# Side-chain changes in a minibinder against a Xylella fastidiosa acyltransferase

The target is acyl-ACP--UDP-N-acetylglucosamine O-acyltransferase from Xylella fastidiosa, possibly a single domain of it.

Target sequence: MIGGKTKIGRNSVIGTKVTITCNADIGNNVCIGKESKINNKVRIEDHVVIGESVSIGYNTHLGQSVNIGYNVHLGQSVSIGHKVHLGESVSVDDNVHIGESVSIGDYVHLGESVSIAKLACIARHASISHRACIGESVRVVEFARIAPGAIVSQ

Starting binder: REVIVEVVPPRSQLRRVVQRIVQEARRQGATVERRNLPNGAQRIVIRDRRGTVTVIIARAQRHQ

This is the structural model for those sequences.
């Protein structure tokens, strides 16, 4: 089910039961797994791989070569840079920014308005509370709980 | 430079998670100091070669 004014680039593969609403811009060589939902005004650049049962909120942008695992939720107005990896069952709240080449492990939660700078690595089961800022190349260990508004830098 | 991080795994995984943190720090050449706190948490201080100090407060999640 693909809404009006949606564009889908060459060689892209859309799984069964995928919903793409209006005004989405999907690039070339994109894969979207079954039962995923792509909301209005989402932009997905070339070579993005999206797993099954992924939800992507209004006005969210996925950069080139992003890899999204199974059962991921992306809120509204999320910005994800090039070459980012999101593991399975990751939840990203509204207005989150993820820089280039960030790796997010399985079962990570990113609270509203979190900012993660390039090359950071967030291990599985970490929870980053709203408005926290994770600096360049920072490594957050598994099960870490980062407080609201915390600034974590190298 | 000091970084303070709370680490809160399920009770059944607390020992493994702490051991992994310590092992990885030692593999990177850091010194590691560990101390049990009165509330059952563990304080882990990691000092890397560059002088960065990371303080980890490790405690089990509160519910079953």
């Amino acid at each position: 089910m693909i809404g009006g004014k949606t564009k889908i680039g060459r060689n892209s593969v859309i799984g069964t039961k995928v919903t793409i609403t209006c005004n989405a811009d999907i690039g070339n060589n994109v894969c979207i797994g079954k039962e995923s939902k792509i909301n209005n005004k989402v932009r997905i650049e070339d070579h993005v791989v999206i797993g099954e049962s992924v939800s992507i909120g209004y006005n969210t942008h996925l950069g080139q070569s992003v890899n999204i695992g199974y059962n991921v939720h992306l809120g509204q107005s999320v910005s994800i840079g090039h070459k980012v990896h999101l593991g399975e069952s990751v939840s990203v709240d509204d207005n989150v920014h993820i820089g280039e080449s960030v790796s997010i492990g399985d079962y990570v939660h990113l609270g509203e308005s979190v900012s993660i700078a390039k090359l950071a690595c967030i291990a599985r089961h970490a929870s980053i509370s709203h408005r926290a800022c994770i600096g360049e190349s920072v490594r957050v260990v598994e099960f870490a709980r980062i407080a609201p508004g915390a600034i974590v830098s190298q | 430079r000091e970084v303070i991080v709370e680490v809160v795994p399920p009770r059944s995984q607390l020992r493994r998670v702490v051991q992994r943190i310590v092992q990885e720090a030692r593999r990177q050449g850091a010194t590691v100091e560990r101390r049990n706190l009165p509330n059952g948490a563990q304080r882990i201080v990691i000092r890397d070669r560059r002088g960065t100090v990371t303080v980890i407060i490790a405690r089990a999640q509160r519910h079953q």

Every structure and outcome here comes from computation, not from measurement.

## Trial 1: p.Arg1Ser

With p.Arg1Ser, predicted binding is weaker than for the reference, the best design so far, which for now is the starting binder. Arg1, at the binder's N-terminus, has no stable target contact to lose. The variant cannot be placed reliably, and the drop is unexplained.

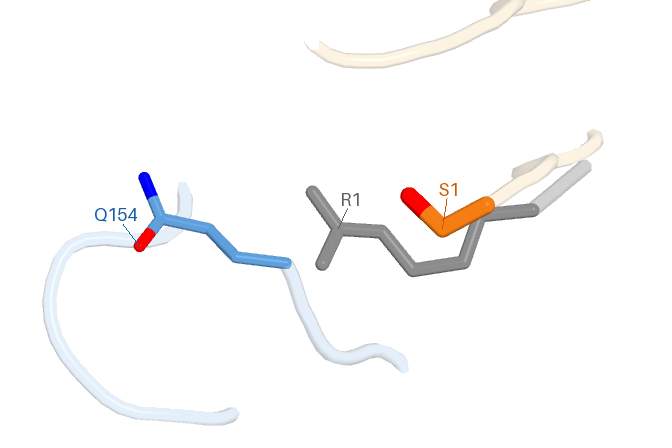
p.Arg1Ser overlaid on the reference pose near target Gln154, with the old side chain gray, the new one orange and the target blue. Here and below, any dashes link polar atoms that lie close in one sampled model; the text counts only contacts that most of the models share.

## Trial 2: p.Arg1Tyr + p.Val5Tyr + p.Pro9Leu

In terms of binding, these changes presumably make the binder inferior to the reference. Val5, in its first strand, rests against target Ile146, and loop residue Pro9 against target Phe143. Larger side chains may crowd these spots, but the variant's pose is uncertain and no change is tested alone.

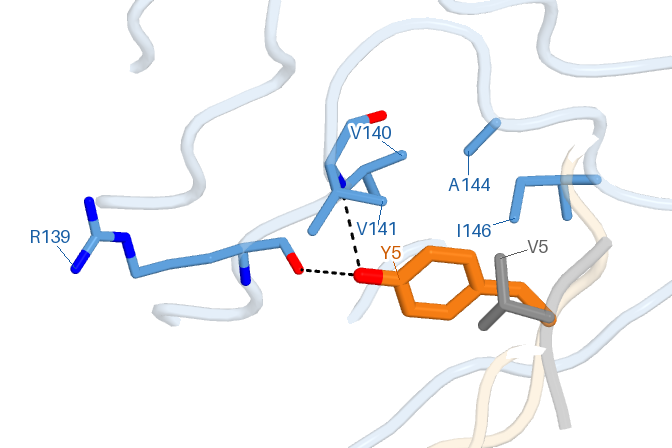
p.Val5Tyr with target residues including Val141, Ala144 and Ile146.

## Trial 3: p.Ile56Tyr

The modelled interaction suffers with p.Ile56Tyr. Ile56, in the binder's fourth strand, makes no lasting target contact, and the variant has no dependable pose to explain the loss. The starting binder remains the reference.

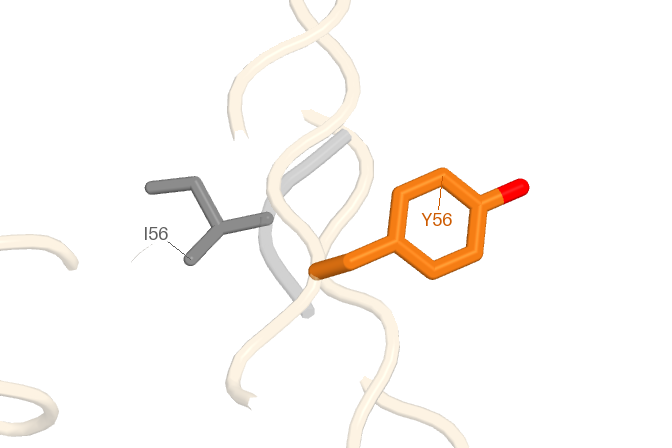
p.Ile56Tyr, with no target residue close enough to draw.

## Trial 4: p.Arg1Ser + p.Gln23Arg + p.Thr52Asn

For this combination, predicted binding improves, and it becomes the reference. Binder positions 1, 23 (helix) and 52 (fourth strand) lack steady target contacts both before and after, so contacts do not explain the gain. Ser1 was unfavorable alone, which suggests that its partners outweigh it or alter its effect.

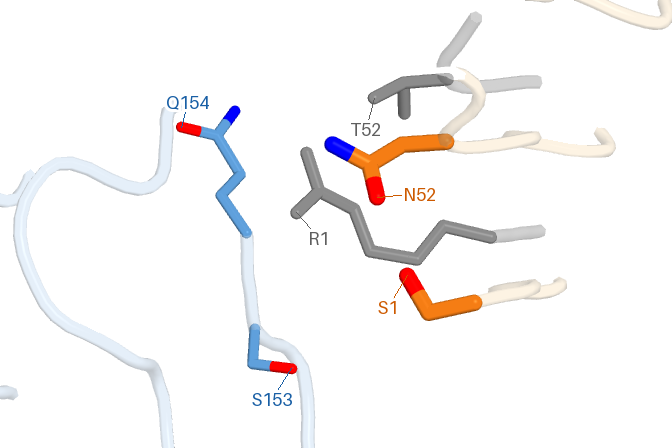
p.Arg1Ser and p.Thr52Asn near target Ser153 and Gln154.

## Trial 5: p.Ile56Tyr

On this background, p.Ile56Tyr is predicted to make the binder far superior, and it is carried forward. Tyr56 reaches target Val141, which isoleucine did not, while binder Val7 loses touch with target Ala144. The longer aromatic side chain plausibly buries more nonpolar surface. The same change hurt in trial 3, so its benefit apparently depends on the surrounding sequence.

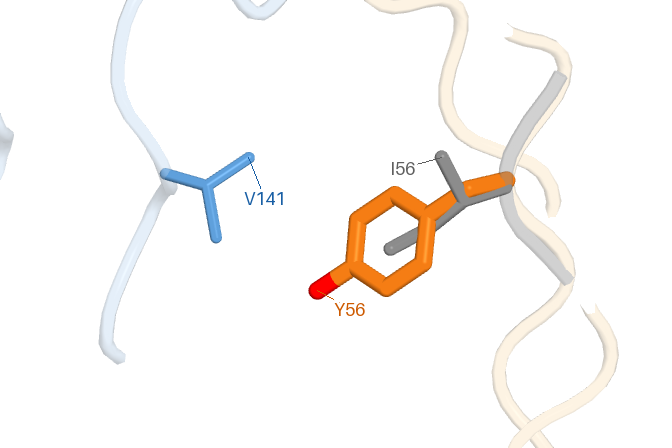
p.Ile56Tyr beside target Val141.

## Trial 6: p.Gln61Ile

The computed interaction suffers with p.Gln61Ile. Gln61, in the binder's C-terminal loop, grazes target Phe143 and Arg145, whereas Ile61 holds no contact. A flexible polar side chain may suit this edge better than a branched hydrophobic one.

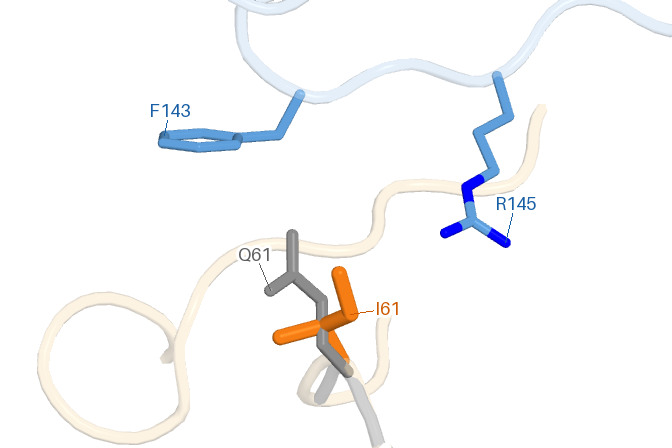
p.Gln61Ile near target Phe143 and Arg145.

## Trial 7: p.Val8Ile + p.Arg16Lys + p.Arg20Tyr

Here predicted binding is greatly weakened. Binder Ile8 preserves valine's backbone hydrogen bond to target Phe143 and its contact with Arg145, and binder Val7 regains target Ala144.

The losses lie in the binder's helix, where Arg16 and Arg20 both form salt bridges with target Glu142. Lys16 loses its bridge yet stays near the like charge of target Arg124, and Tyr20 only brushes target Arg139. The missing bridges are a likely cause, though the three changes are not separated.

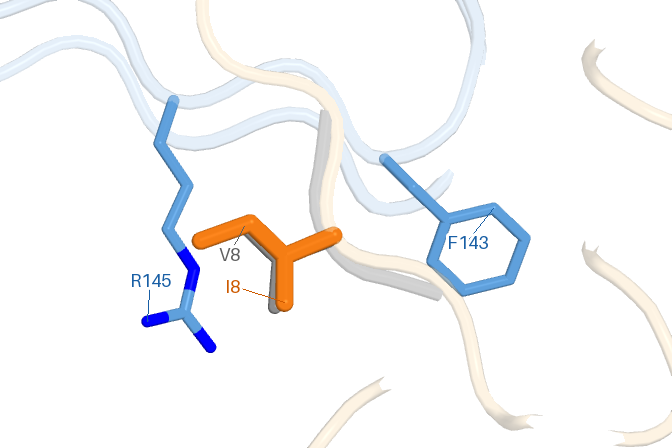
p.Val8Ile with target Phe143 and Arg145.

## Trial 8: p.Asn52Thr

Reverting with p.Asn52Thr presumably leaves the binder far inferior to the reference. Asn52 lightly touches target Gln154, and with threonine the binder has no reliable pose. This isolates one change from trial 4 and shows that Asn52 matters on this background. Its amide may suit the polar glutamine, although so faint a contact hardly explains so large an effect.

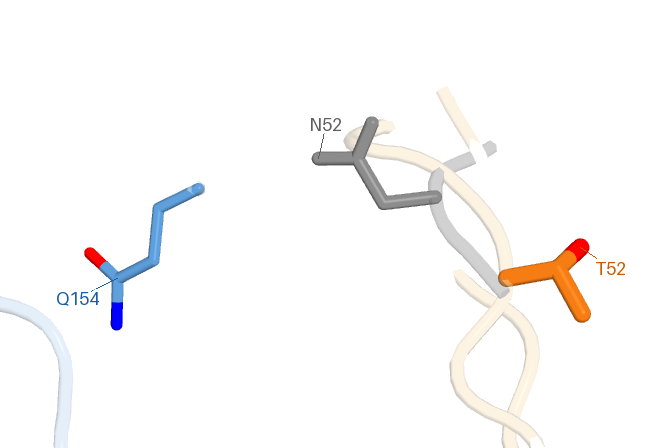
p.Asn52Thr overlaid on the reference pose near target Gln154.

## Trial 9: p.Val5Ile + p.Gln19Arg + p.Arg34Gln + p.Ile46Val

The predicted interaction benefits, and this variant becomes the reference. Ile5, one carbon larger than valine, keeps target Ile146 and adds Ala144. Binder positions 19 (helix), 34 (second strand) and 46 (third strand) have no steady target contact before or after.

Elsewhere, target Gln154 gains a hydrogen bond from binder Ser1 and close contacts with Val3 and Asn52. Fuller packing along the first strand may contribute, but no single change can take the credit.

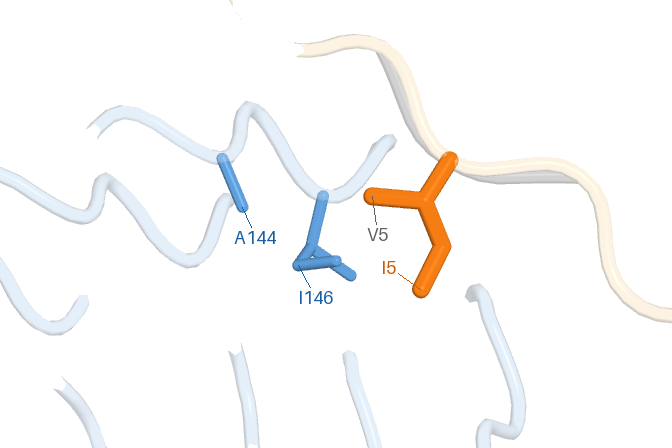
p.Val5Ile with target Ala144 and Ile146.

## Trial 10: p.Arg16Pro

With p.Arg16Pro, computed binding is weakened. The salt bridge to target Glu142 disappears, and Pro16 makes no replacement contact. Proline also lacks the backbone NH that a helix uses for hydrogen bonding, which may add to the cost.

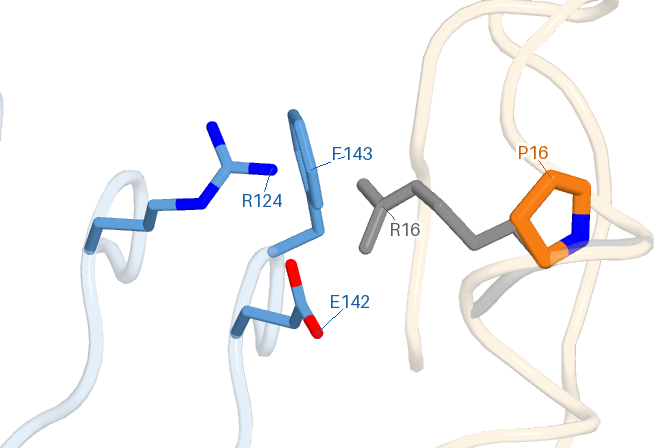
p.Arg16Pro near target Arg124, Glu142 and Phe143.

## Trial 11: p.Arg16His

In binding terms, p.Arg16His presumably makes the binder inferior too. Histidine is shorter than arginine and mostly neutral, and it holds no target contact here. Both single changes at position 16 lose the bridge to target Glu142, suggesting that it outweighs any repulsion from target Arg124.

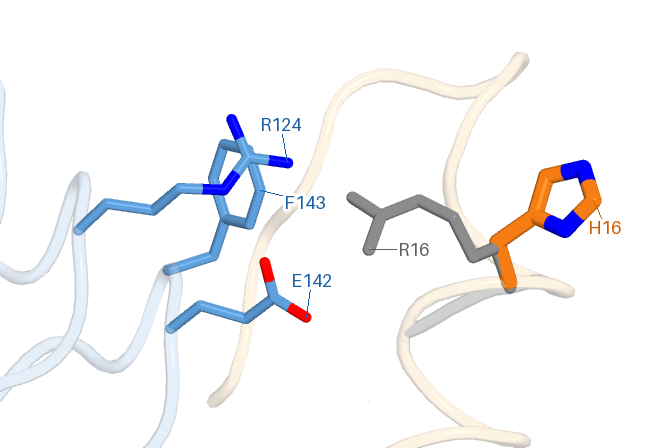
p.Arg16His near target Arg124, Glu142 and Phe143.

## Trial 12: p.Val3Leu + p.Glu6Gly + p.Arg16Leu + p.Arg20Ile

The modelled interaction suffers badly. In the reference, Val3 lies against target Val152 and Gln154, Glu6 pairs its backbone with target Arg145, and both arginines bridge to target Glu142. Leucine and isoleucine cannot form salt bridges, and glycine may loosen the strand. With no trustworthy pose for the variant, these remain inferences.

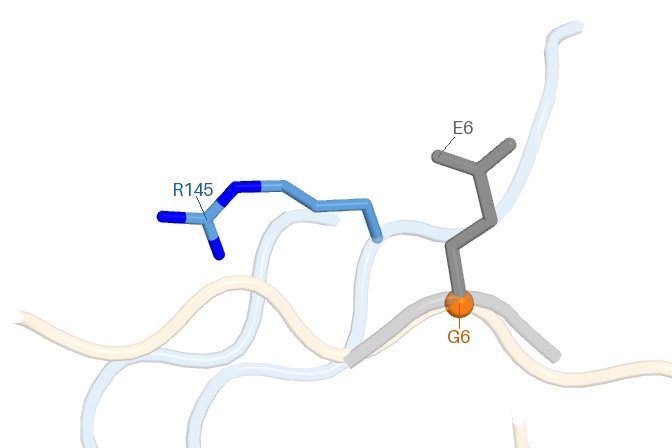
p.Glu6Gly overlaid on the reference pose beside target Arg145.

## Trial 13: p.Val17Leu + p.Thr54Ser + p.Tyr56Phe

Predicted binding falls sharply for these conservative changes. Leu17, in the binder's helix, still meets target Glu142 and Phe143, and Phe56 still meets target Val141, which binder Val7 now also touches. However, Ser54 lacks threonine's faint contact with target Gln154, and binder Ser1, Val3 and Asn52 lose their hold on that residue too. The binder may have shifted, but which change is responsible is unclear.

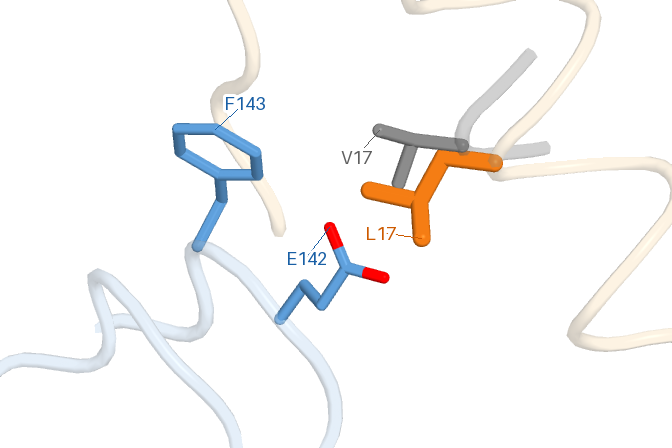
p.Val17Leu with target Glu142 and Phe143.

## Trial 14: p.Ser1Thr + p.Val7Ala + p.Ile21His

This set is expected to make the binder far inferior. In the reference, Ser1 hydrogen-bonds to target Gln154, Val7 rests on target Phe143, and helix residue Ile21 covers target Val141. Alanine offers less nonpolar surface and histidine brings polarity to a hydrophobic contact. Either could matter, but the variant's placement is too uncertain to tell.

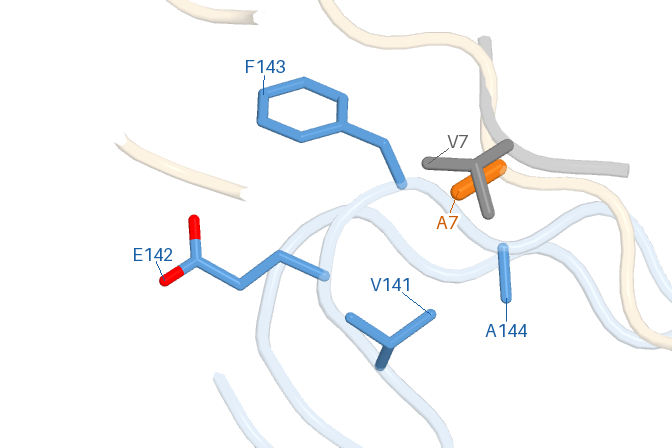
p.Val7Ala with target Val141, Glu142, Phe143 and Ala144.

## Trial 15: p.Gln13Glu

The predicted interaction is essentially unaffected by p.Gln13Glu, and the reference stays. Glu13, in the binder's helix, keeps glutamine's contact with target Phe143 and adds a salt bridge to target Arg124. The cost of stripping water from the charges may cancel the new attraction.

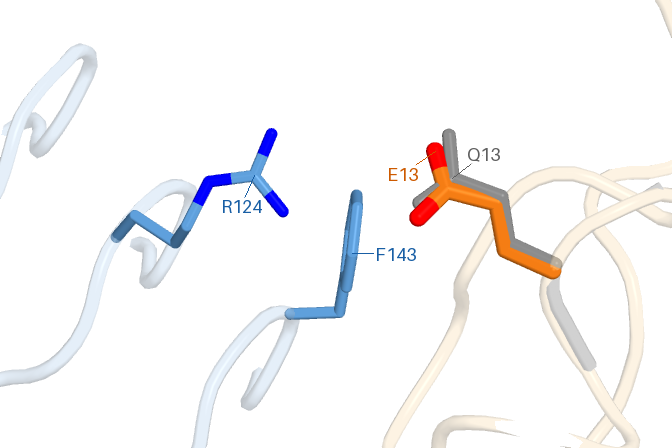
p.Gln13Glu with target Arg124 and Phe143.

## Trial 16: p.Glu2Gln + p.Val8Ala + p.Pro9Glu + p.Ile21Leu

For this variant, computed binding is much weakened. In the reference, Glu2 skims target Gln154, while Val8, Pro9 and Ile21 lie against target Arg145, Phe143 and Val141, respectively. Trimming Val8 and swapping rigid Pro9 for a charged residue could undermine the binder's loop, though no convincing pose emerges to support this.

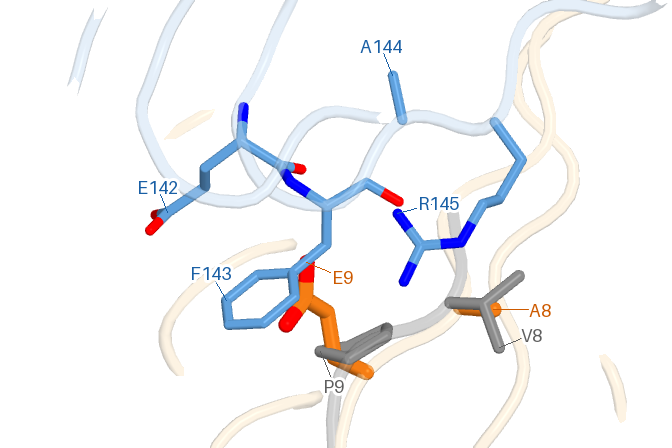
p.Val8Ala and p.Pro9Glu overlaid on the reference pose near target Glu142, Phe143, Ala144 and Arg145.

## Trial 17: p.Ser1Arg + p.Ile5Val + p.Pro9Ala + p.Asn52Thr

These changes presumably leave the binder far inferior to the reference. Arg1 hydrogen-bonds to target Ser153 instead of Gln154, Val5 only grazes target Ala144 and Ile146, and Ala9 retains target Phe143. Target Gln154 keeps just a faint contact with Thr52 and loses both binder Val3 and its hydrogen bond with the Val53 backbone. This agrees with trial 8, although Thr52 is not isolated here.

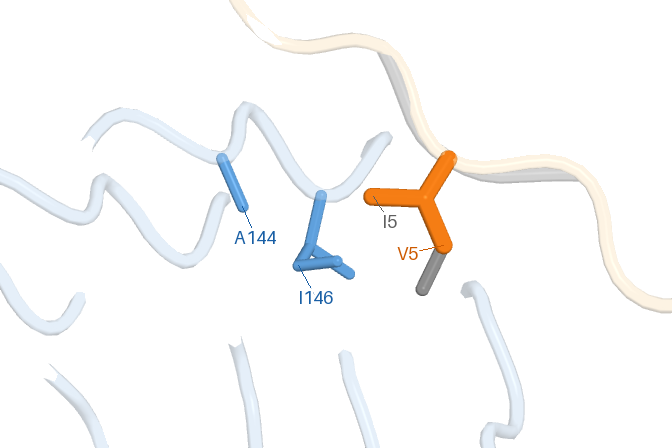
p.Ile5Val with target Ala144 and Ile146.

## What the predictions favor

The best design is that of trial 9, which also carries the changes from trials 4 and 5. It has a confidently modelled interface and is predicted to bind far better than the starting binder.

Final binder: SEVIIEVVPPRSQLRRVVRRIVREARRQGATVEQRNLPNGAQRIVVRDRRGNVTVYIARAQRHQ

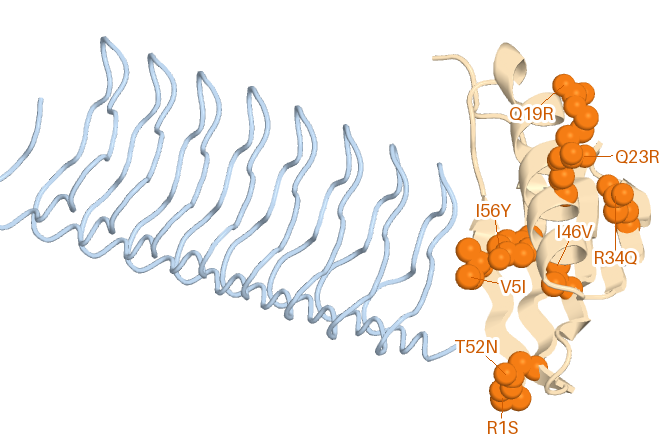
The final complex, with the target pale blue, the binder pale orange and side chains that differ from the start as orange spheres.

The predictions favor a binder whose backbone at positions 6 and 8 pairs with target Arg145 and Phe143. Nonpolar side chains surround this pairing: binder Ile5 on target Ala144 and Ile146, and binder Val7, Pro9, Pro10 and Val17 around target Phe143. Target Val141 takes Ile21 and, in a suitable background, the aromatic Tyr56.

Target Glu142 favors long, positive side chains at binder positions 16 and 20, with arginine the only residue seen to bridge from either. Target Gln154 is held by the binder's small polar Ser1 and Asn52, together with Val3 and the Val53 backbone. Binder position 13 accepts glutamine or glutamate.

On these predictions, avoid replacing Arg16, returning to Thr52 or putting isoleucine at position 61. Shrinking the first-strand side chains or adding polarity to the hydrophobic contacts also looks risky, though that evidence comes only from combined changes.